Minibinder substitutions against a Sulfuracidifex cupin protein

The target is a cupin type-2 domain-containing protein from Sulfuracidifex, and the sequence here may be just one domain of it. The site combines strand residues such as Ile26 and Trp28, a short helix at Lys32 to Gln34, and loops near both ends of the chain.

Target sequence: MEFFKATVDSVQREEVKIGDTKDTFIQWLVTKAQGSESYALRRFTMKPGGVITCHNHKYVETVYLLQGKLEVSVGNQKLQMEKDSYVFINKFVPHELKNIGNEEVVFLCVISYEDDMKIKALDKCPED

The binder is a helical miniprotein of 63 residues.

Starting sequence: SEQELVQALAEAMQKGEFSKEQMKAFLELALKEGNFSPETKKRFQNMLDFLNDDIADYFFKKQ

Structure prediction before any mutation:
């Protein structure tokens, strides 16, 4: 099979269970199952007040914001993200994502496949 | 065809039509006992690897 084409309407939403994460859902769009051996493409939705609590991992990650207002704590910085903003998060950098608006946040997420795909939940991200 | 089967399985996994355990059982049996092409077996192995990835423990919920 040379390609895989689908639409998000049919993709199962799963609740995100990292640490104390709440009101956050993931759709797995492209993974090894679709034939991608190097990376996965994921789509996240977050209700108002939703949060992906602080964590880190070996694999790198890029977040591309499609809708809403997202605050990304990364390293010891807090980034205010707007539609069509994106951020690359390098290996093991602590990060937390929070819907700071009153609308649903939607973002795409690309992650690398590494020899270690474990996620480490952290009590909190570093502060200044 | 084998290509049609691979496509259908990839879609079914994405849609959540079968449990993680059902998919693993099928893929393991297909790899062990099946008479599939090397290309198809590689796709089945990639699907099995996805289901066995540690990351899935944080996201993949079966009901």
């Amino acid at each position: 099979m040379e390609f895989f084409k689908a639409t998000v309407d049919s993709v199962q939403r799963e609740e995100v269970k990292i640490g104390d994460t709440k009101d956050t859902f993931i759709q797995w769009l492209v993974t090894k199952a679709q034939g991608s051996e190097s990376y996965a493409l994921r789509r996240f939705t977050m209700k108002p007040g939703g949060v992906i609590t602080c964590h880190n991992h070996k694999y790198v990650e890029t977040v591309y914001l499609l809708q809403g207002k997202l605050e990304v704590s990364v390293g010891n910085q807090k980034l205010q993200m707007e539609k069509d903003s994106y951020v690359f998060i390098n290996k093991f950098v602590p990060h937390e994502l929070k819907n700071i608006g009153n609308e649903e946040v939607v973002f795409l997420c690309v992650i690398s496949y590494e020899d270690d795909m474990k996620i480490k939940a952290l009590d909190k991200c570093p502060e200044d | 065809s084998e290509q049609e089967l691979v496509q259908a399985l990839a879609e079914a996994m994405q849609k959540g039509e079968f449990s993680k355990e059902q998919m693993k059982a099928f893929l393991e049996l297909a790899l062990k006992e099946g008479n599939f092409s090397p290309e198809t077996k590689k796709r089945f192995q990639n699907m099995l690897d996805f289901l066995n990835d540690d990351i899935a423990d944080y996201f993949f919920k079966k009901q």

All structures and outcomes here are computed, and none has been confirmed by experiment. Each round is compared with the baseline, meaning the best design up to that point. Substitutions are always in the binder.

1. Lys15 to Leu changes a first-helix residue that rests against the target's Ser10. The predicted annotation is affinity-reducing. The variant has no reliable placement on the target, so there are no new contacts to read. A hydrophobic side chain may be a poor neighbour for the polar serine. Lys15 stays.

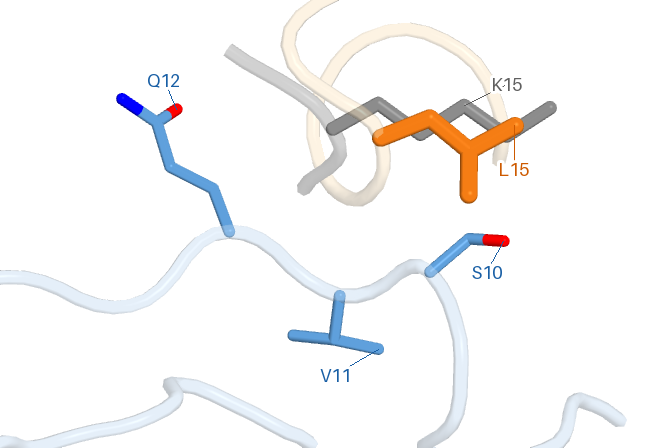
Lys15 to Leu beside Ser10, Val11 and Gln12, with the old side chain gray, the new one orange and target residues blue. The close-ups each come from a single predicted structure, whose polar contacts are dashed; the description keeps to bonds found in a majority of the models.

2. Lys15 to Leu is paired with Tyr58 to Asp. Lys15 touches target Ser10, while Tyr58, in the fourth helix, lies against target Ile18 and Ile119 and hydrogen-bonds to the backbones of Lys17 and Ile119. Following these substitutions, the target is predicted to be bound worse than by the baseline. Again the pose is uncertain. Leu15 alone already does that, so this says little about Asp58. Neither is kept.

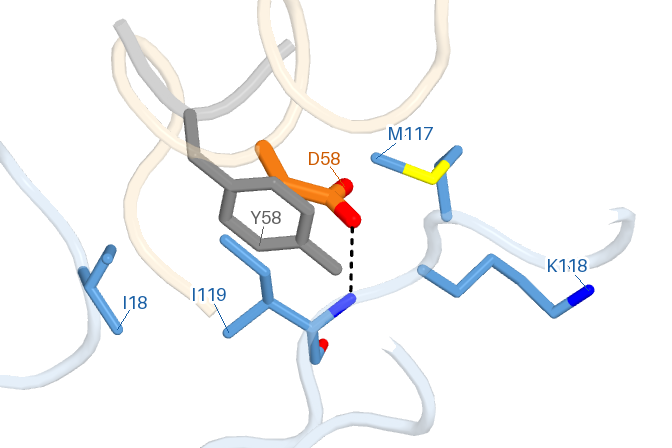
Tyr58 to Asp near target Ile18, Met117, Lys118 and Ile119.

3. Met47 to Asn alters a third-helix residue that leans on the target's Ala33. In the model, this likely makes a looser binder, and no dependable pose emerges. Presumably a short polar amide cannot cover the alanine's methyl group as methionine does, though an effect on the binder's own fold is also possible. Met47 stays.

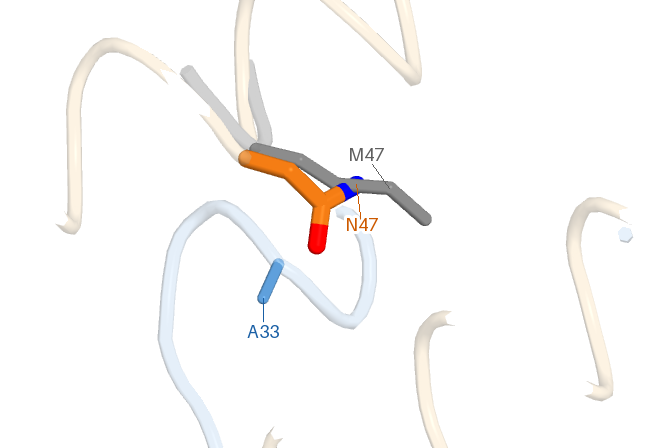
Met47 to Asn next to target Ala33.

4. Ala10 to Leu comes with Ala56 to Tyr. Ala10 touches target Phe4 and makes a backbone hydrogen bond to Gln34, and Ala56 has no consistent partner. The computed summary is an improvement, and the pair becomes the baseline. Leu10 reaches target Met1, Phe4, Ala33 and Gln34, while Tyr56 lies on Trp28 and hydrogen-bonds to Glu14. Binder Glu39 gains a hydrogen bond to the target's Met1 backbone, though binder Lys42 loses its salt bridge to Glu37. Both larger side chains plausibly fill empty space, but the credit cannot be divided.

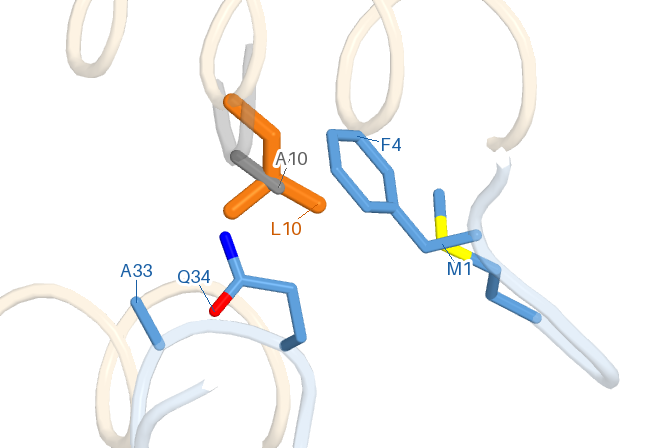
Ala10 to Leu among target Met1, Phe4, Ala33 and Gln34.

5. Tyr56 to Asn is combined with Tyr58 to Trp. In this baseline, Tyr56 contacts target Glu14 and Trp28, and Tyr58 rests on Lys118 and Ile119. The predicted annotation is affinity-neutral. Asn56 only grazes Trp28, Trp58 sits against Ile18 and Ile119, and binder Phe59 loses its backbone hydrogen bond to target Lys17. Either neither change matters much or their effects cancel. The baseline stands.

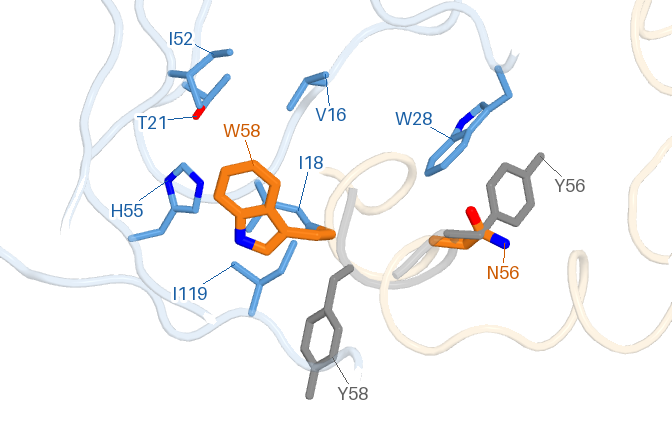
Tyr58 to Trp and Tyr56 to Asn, with target residues including Val16, Ile18, Trp28 and Ile119.

6. Leu10 to Gln goes in with Lys15 to Tyr. Leu10 fills the space by target Met1, Phe4, Ala33 and Gln34, and Lys15 touches Ser10. With these changes, the target is expected to be bound worse than by the baseline. Gln10 keeps Phe4 and hydrogen-bonds to the Ala33 backbone but gives up Met1 and Gln34, while Tyr15 touches Ser10 and Val11. Lost hydrophobic packing at position 10 is a reasonable explanation, but so is removing Lys15, given round 1. Both are dropped.

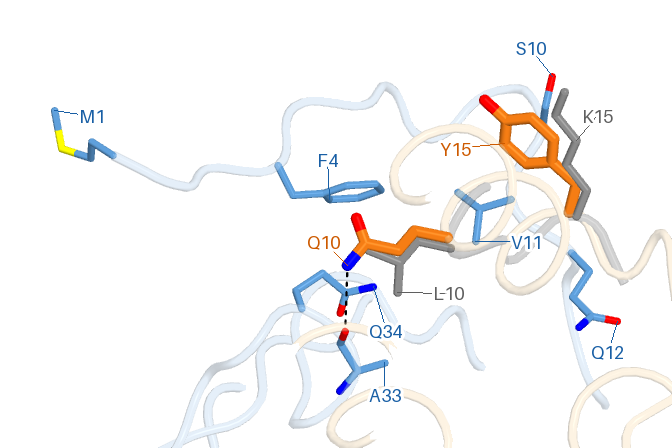
Leu10 to Gln and Lys15 to Tyr, with target residues including Met1, Phe4, Ser10 and Ala33.

7. Ile55 to Val accompanies Phe59 to Asp. Ile55 contacts target Trp28, Tyr59 and Met117. Binder Phe59 sits among target Val16, Ile18, Ile26, Trp28, Phe44 and Ile119, with a backbone hydrogen bond to Lys17. The pair is predicted to give a looser binder and is discarded. Val55 touches Trp28 and Ile119, while Asp59 merely brushes Lys17. A carboxylate is probably unwelcome in such a greasy pocket, although the shorter valine may contribute too.

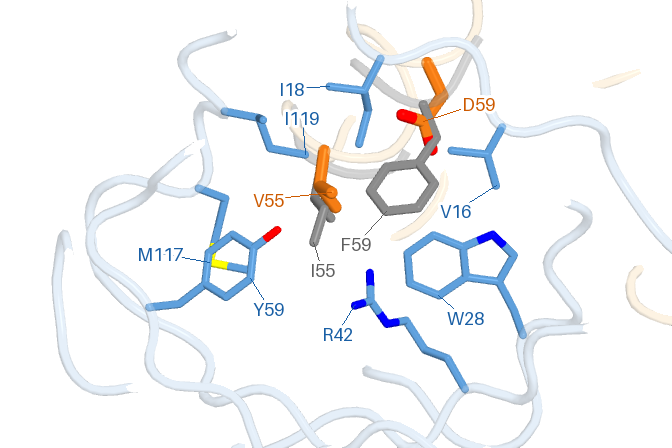
Phe59 to Asp and Ile55 to Val, with target residues including Val16, Trp28, Met117 and Ile119.

8. Tyr56 to Phe removes the hydroxyl from a residue that hydrogen-bonds to target Glu14 and lies on Trp28. In summary, the prediction is a neutral change. Phe56 keeps the Trp28 contact without the hydrogen bond, while binder Ile55 loses Met117 and binder Phe59 loses Trp28. The bond to Glu14 seems dispensable, consistent with round 5, perhaps because water can replace it. Tyr56 is retained.

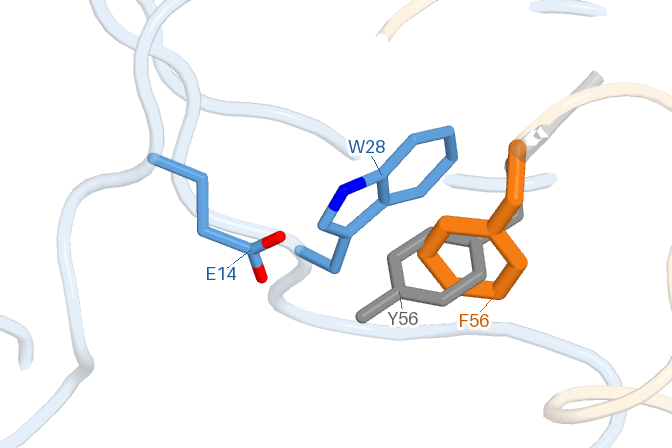
Tyr56 to Phe beside target Glu14 and Trp28.

9. Gln14 to Leu replaces a well-connected first-helix residue. It touches target Phe4 and Val11, hydrogen-bonds to the backbones of Trp28 and Leu29, and pairs its own backbone with Gln12. The modelled annotation is affinity-neutral. Leu14 keeps only Phe4 and the backbone pairing. Burying an amide costs it its bonds to water, so the lost hydrogen bonds may offer little net benefit. Gln14 stays.

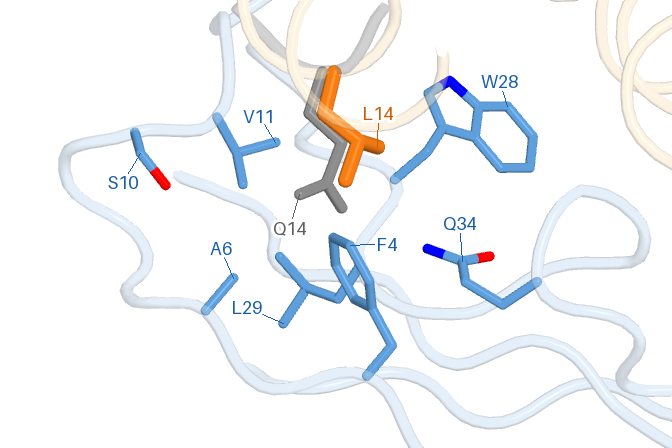
Gln14 to Leu, with target residues including Phe4, Val11, Trp28 and Leu29.

10. Lys15 to Arg swaps the residue beside target Ser10 for another basic one. After this substitution, the target is predicted to be bound about as well as by the baseline. Arg15 makes the same contact. Set against the leucine and tyrosine variants, this suggests that a long, positively charged side chain suits the position, though no salt bridge explains why. The baseline keeps lysine.

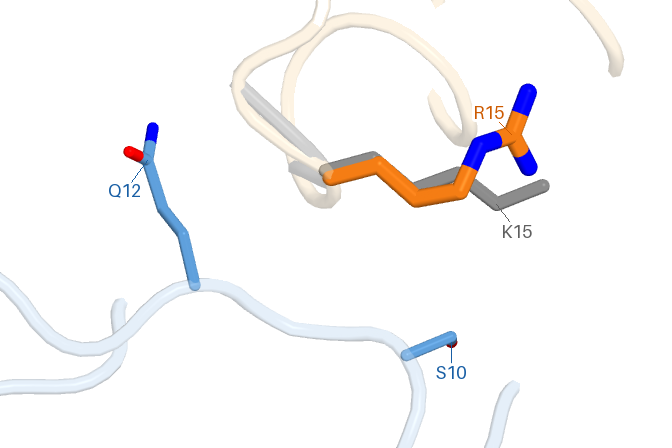
Lys15 to Arg near target Ser10 and Gln12.

11. Phe60 to Tyr adds a hydroxyl to a fourth-helix ring that rests on target Glu14 and Ile26. The binder is expected to be neither tighter nor looser. Tyr60 hydrogen-bonds to Glu14 and Trp28 but no longer touches Ile26, so polar gains may just offset lost hydrophobic contact. Phe60 remains.

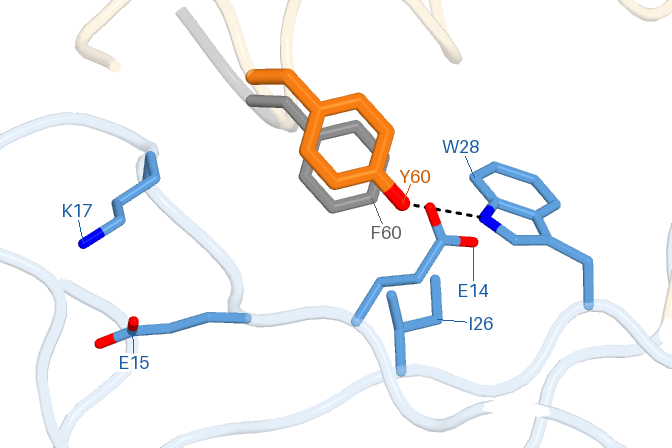
Phe60 to Tyr among target Glu14, Glu15, Lys17, Ile26 and Trp28.

12. Glu39 to Tyr is tried with Tyr58 to Leu. Glu39, in the third helix, hydrogen-bonds to the target's Met1 backbone, and Tyr58 lies on Lys118 and Ile119. The computed summary is a neutral change. Tyr39 preserves the hydrogen bond and adds packing against Met1, while Leu58 holds only Ile119. An aromatic ring appears optional at position 58, unless Tyr39 is compensating. Neither is carried forward.

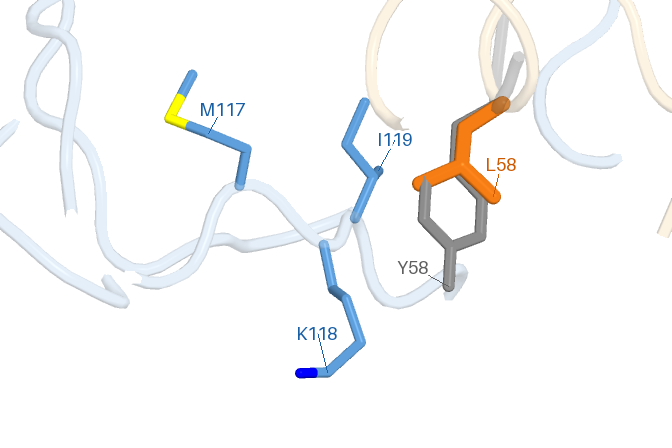
Tyr58 to Leu beside target Met117, Lys118 and Ile119.

13. Tyr58 to Asp, this time alone, replaces the ring lying on target Lys118 and Ile119. The predicted annotation is affinity-enhancing, and Asp58 joins the baseline. It still touches Ile119 and hydrogen-bonds to that residue's backbone, and the binder's terminal Gln63 gains hydrogen bonds to the backbones of Ile119 and Ala121. A small polar side chain may suit this loop's exposed backbone while letting the binder's tail settle. The setback in round 2 therefore probably reflects Leu15, although the baseline there is different.

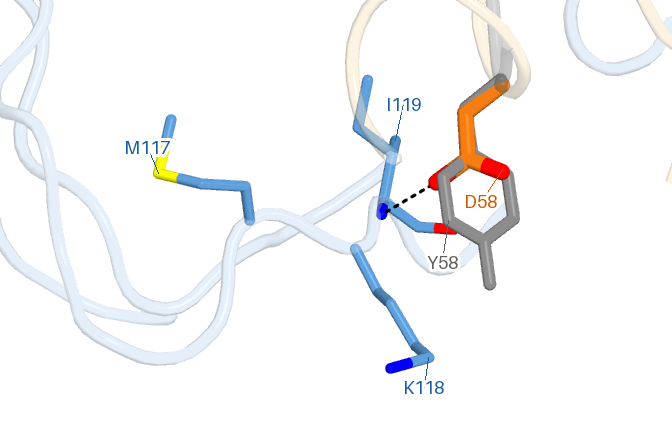
Tyr58 to Asp beside target Met117, Lys118 and Ile119.

14. Glu21 to Lys reverses a charge in the second helix, at a position with no lasting target contact. Following this substitution, the target is predicted to be bound worse than by the baseline. Lys21 has no steady partner either, so the contacts do not explain the result. Glu21 stays.

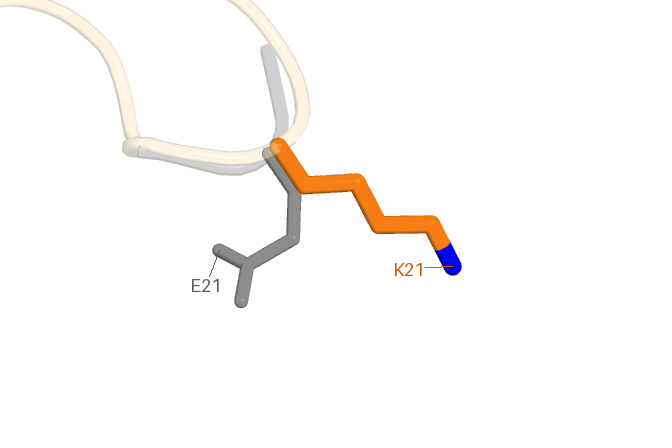
Glu21 to Lys, with no target residue close enough to be drawn.

15. Asp58 to Ile changes the residue that touches target Ile119 and hydrogen-bonds to its backbone. The model makes this a much looser binder. Ile58 lies against Lys118 and Ile119, but the hydrogen bond disappears, as do those from binder Gln63 and the contact between binder Asp54 and target Lys118. Hydrophobic packing apparently cannot replace this polar network, and isoleucine's branching near the backbone may add to the cost. Asp58 is kept.

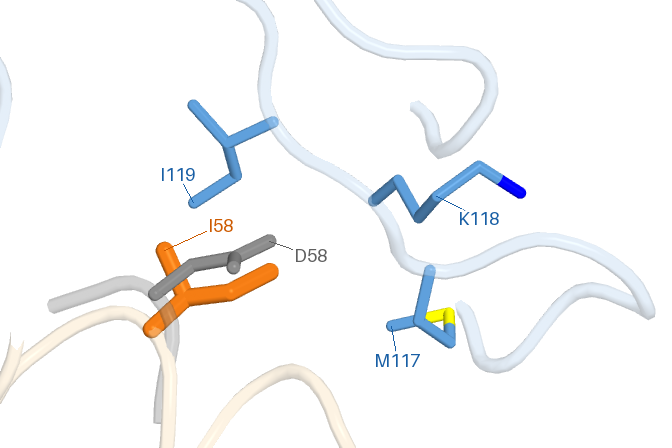
Asp58 to Ile beside target Met117, Lys118 and Ile119.

16. Phe59 to Leu shrinks the side chain lodged among target Val16, Ile26, Trp28, Arg42, Phe44 and Ile119, at a residue whose backbone bonds to Lys17. The predicted summary is an improvement, and Leu59 enters the baseline. Its packing narrows to Trp28 and Ile119, but its backbone now hydrogen-bonds to Ile18 as well as Lys17. Binder Ile55 also reaches Ile119, and binder Tyr56 packs against Glu14. Leucine may let the helix seat better while keeping the hydrophobic character that aspartate lacks in round 7.

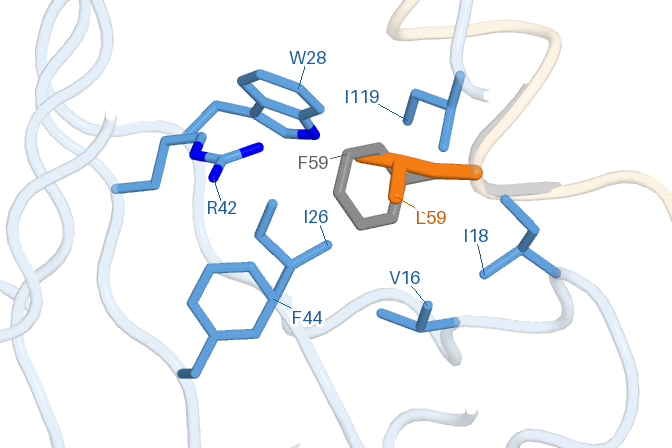
Phe59 to Leu, with target residues including Val16, Ile18, Ile26, Trp28 and Ile119.

17. Lys15 to Arg returns on the updated baseline, where the lysine still touches target Ser10. The computed annotation is affinity-neutral. Arg15 keeps that contact, as in round 10, so these basic residues look interchangeable here. Lys15 stays.

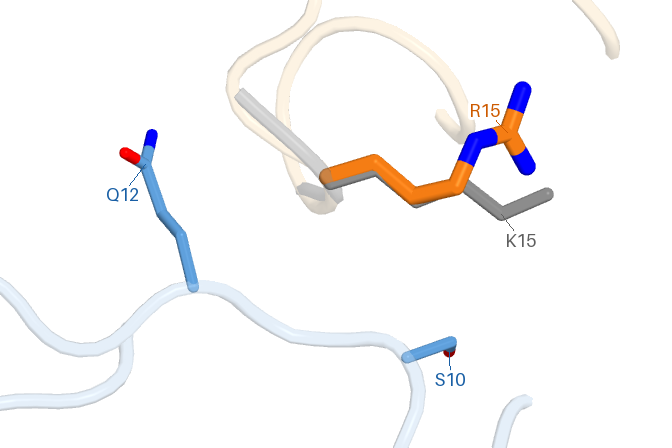
Lys15 to Arg near target Ser10 and Gln12.

The best design overall comes from round 16 and carries Ala10 to Leu, Ala56 to Tyr, Tyr58 to Asp and Phe59 to Leu. It is predicted to bind far better than the starting design, with a confidently modelled interface.

Final sequence: SEQELVQALLEAMQKGEFSKEQMKAFLELALKEGNFSPETKKRFQNMLDFLNDDIYDDLFKKQ

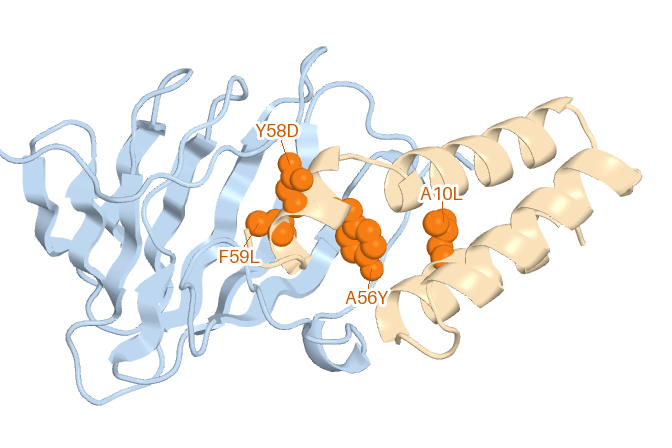
The final complex, with the target pale blue, the binder pale orange and side chains that differ from the start shown as orange spheres.

For this target, the predictions favor hydrophobic packing in two areas. Around target Phe4 and Ala33, that means Met47 and probably Leu10, which is never tested alone. Around target Trp28 and Ile119, binder Phe50, Ile55, Tyr56 and Leu59 carry the interface, with leucine preferred to phenylalanine at 59. At the edges, the predictions favor aspartate at 58 to meet the Ile119 backbone, and lysine or arginine at 15. Positions 14, 56 and 60 tolerate some change, and extra side-chain hydrogen bonds there bring no clear predicted gain.

The predictions argue against leucine at 15, asparagine at 47, lysine at 21 and especially isoleucine at 58. Glutamine at 10 and aspartate at 59 also look unfavorable, though each appears only alongside another substitution.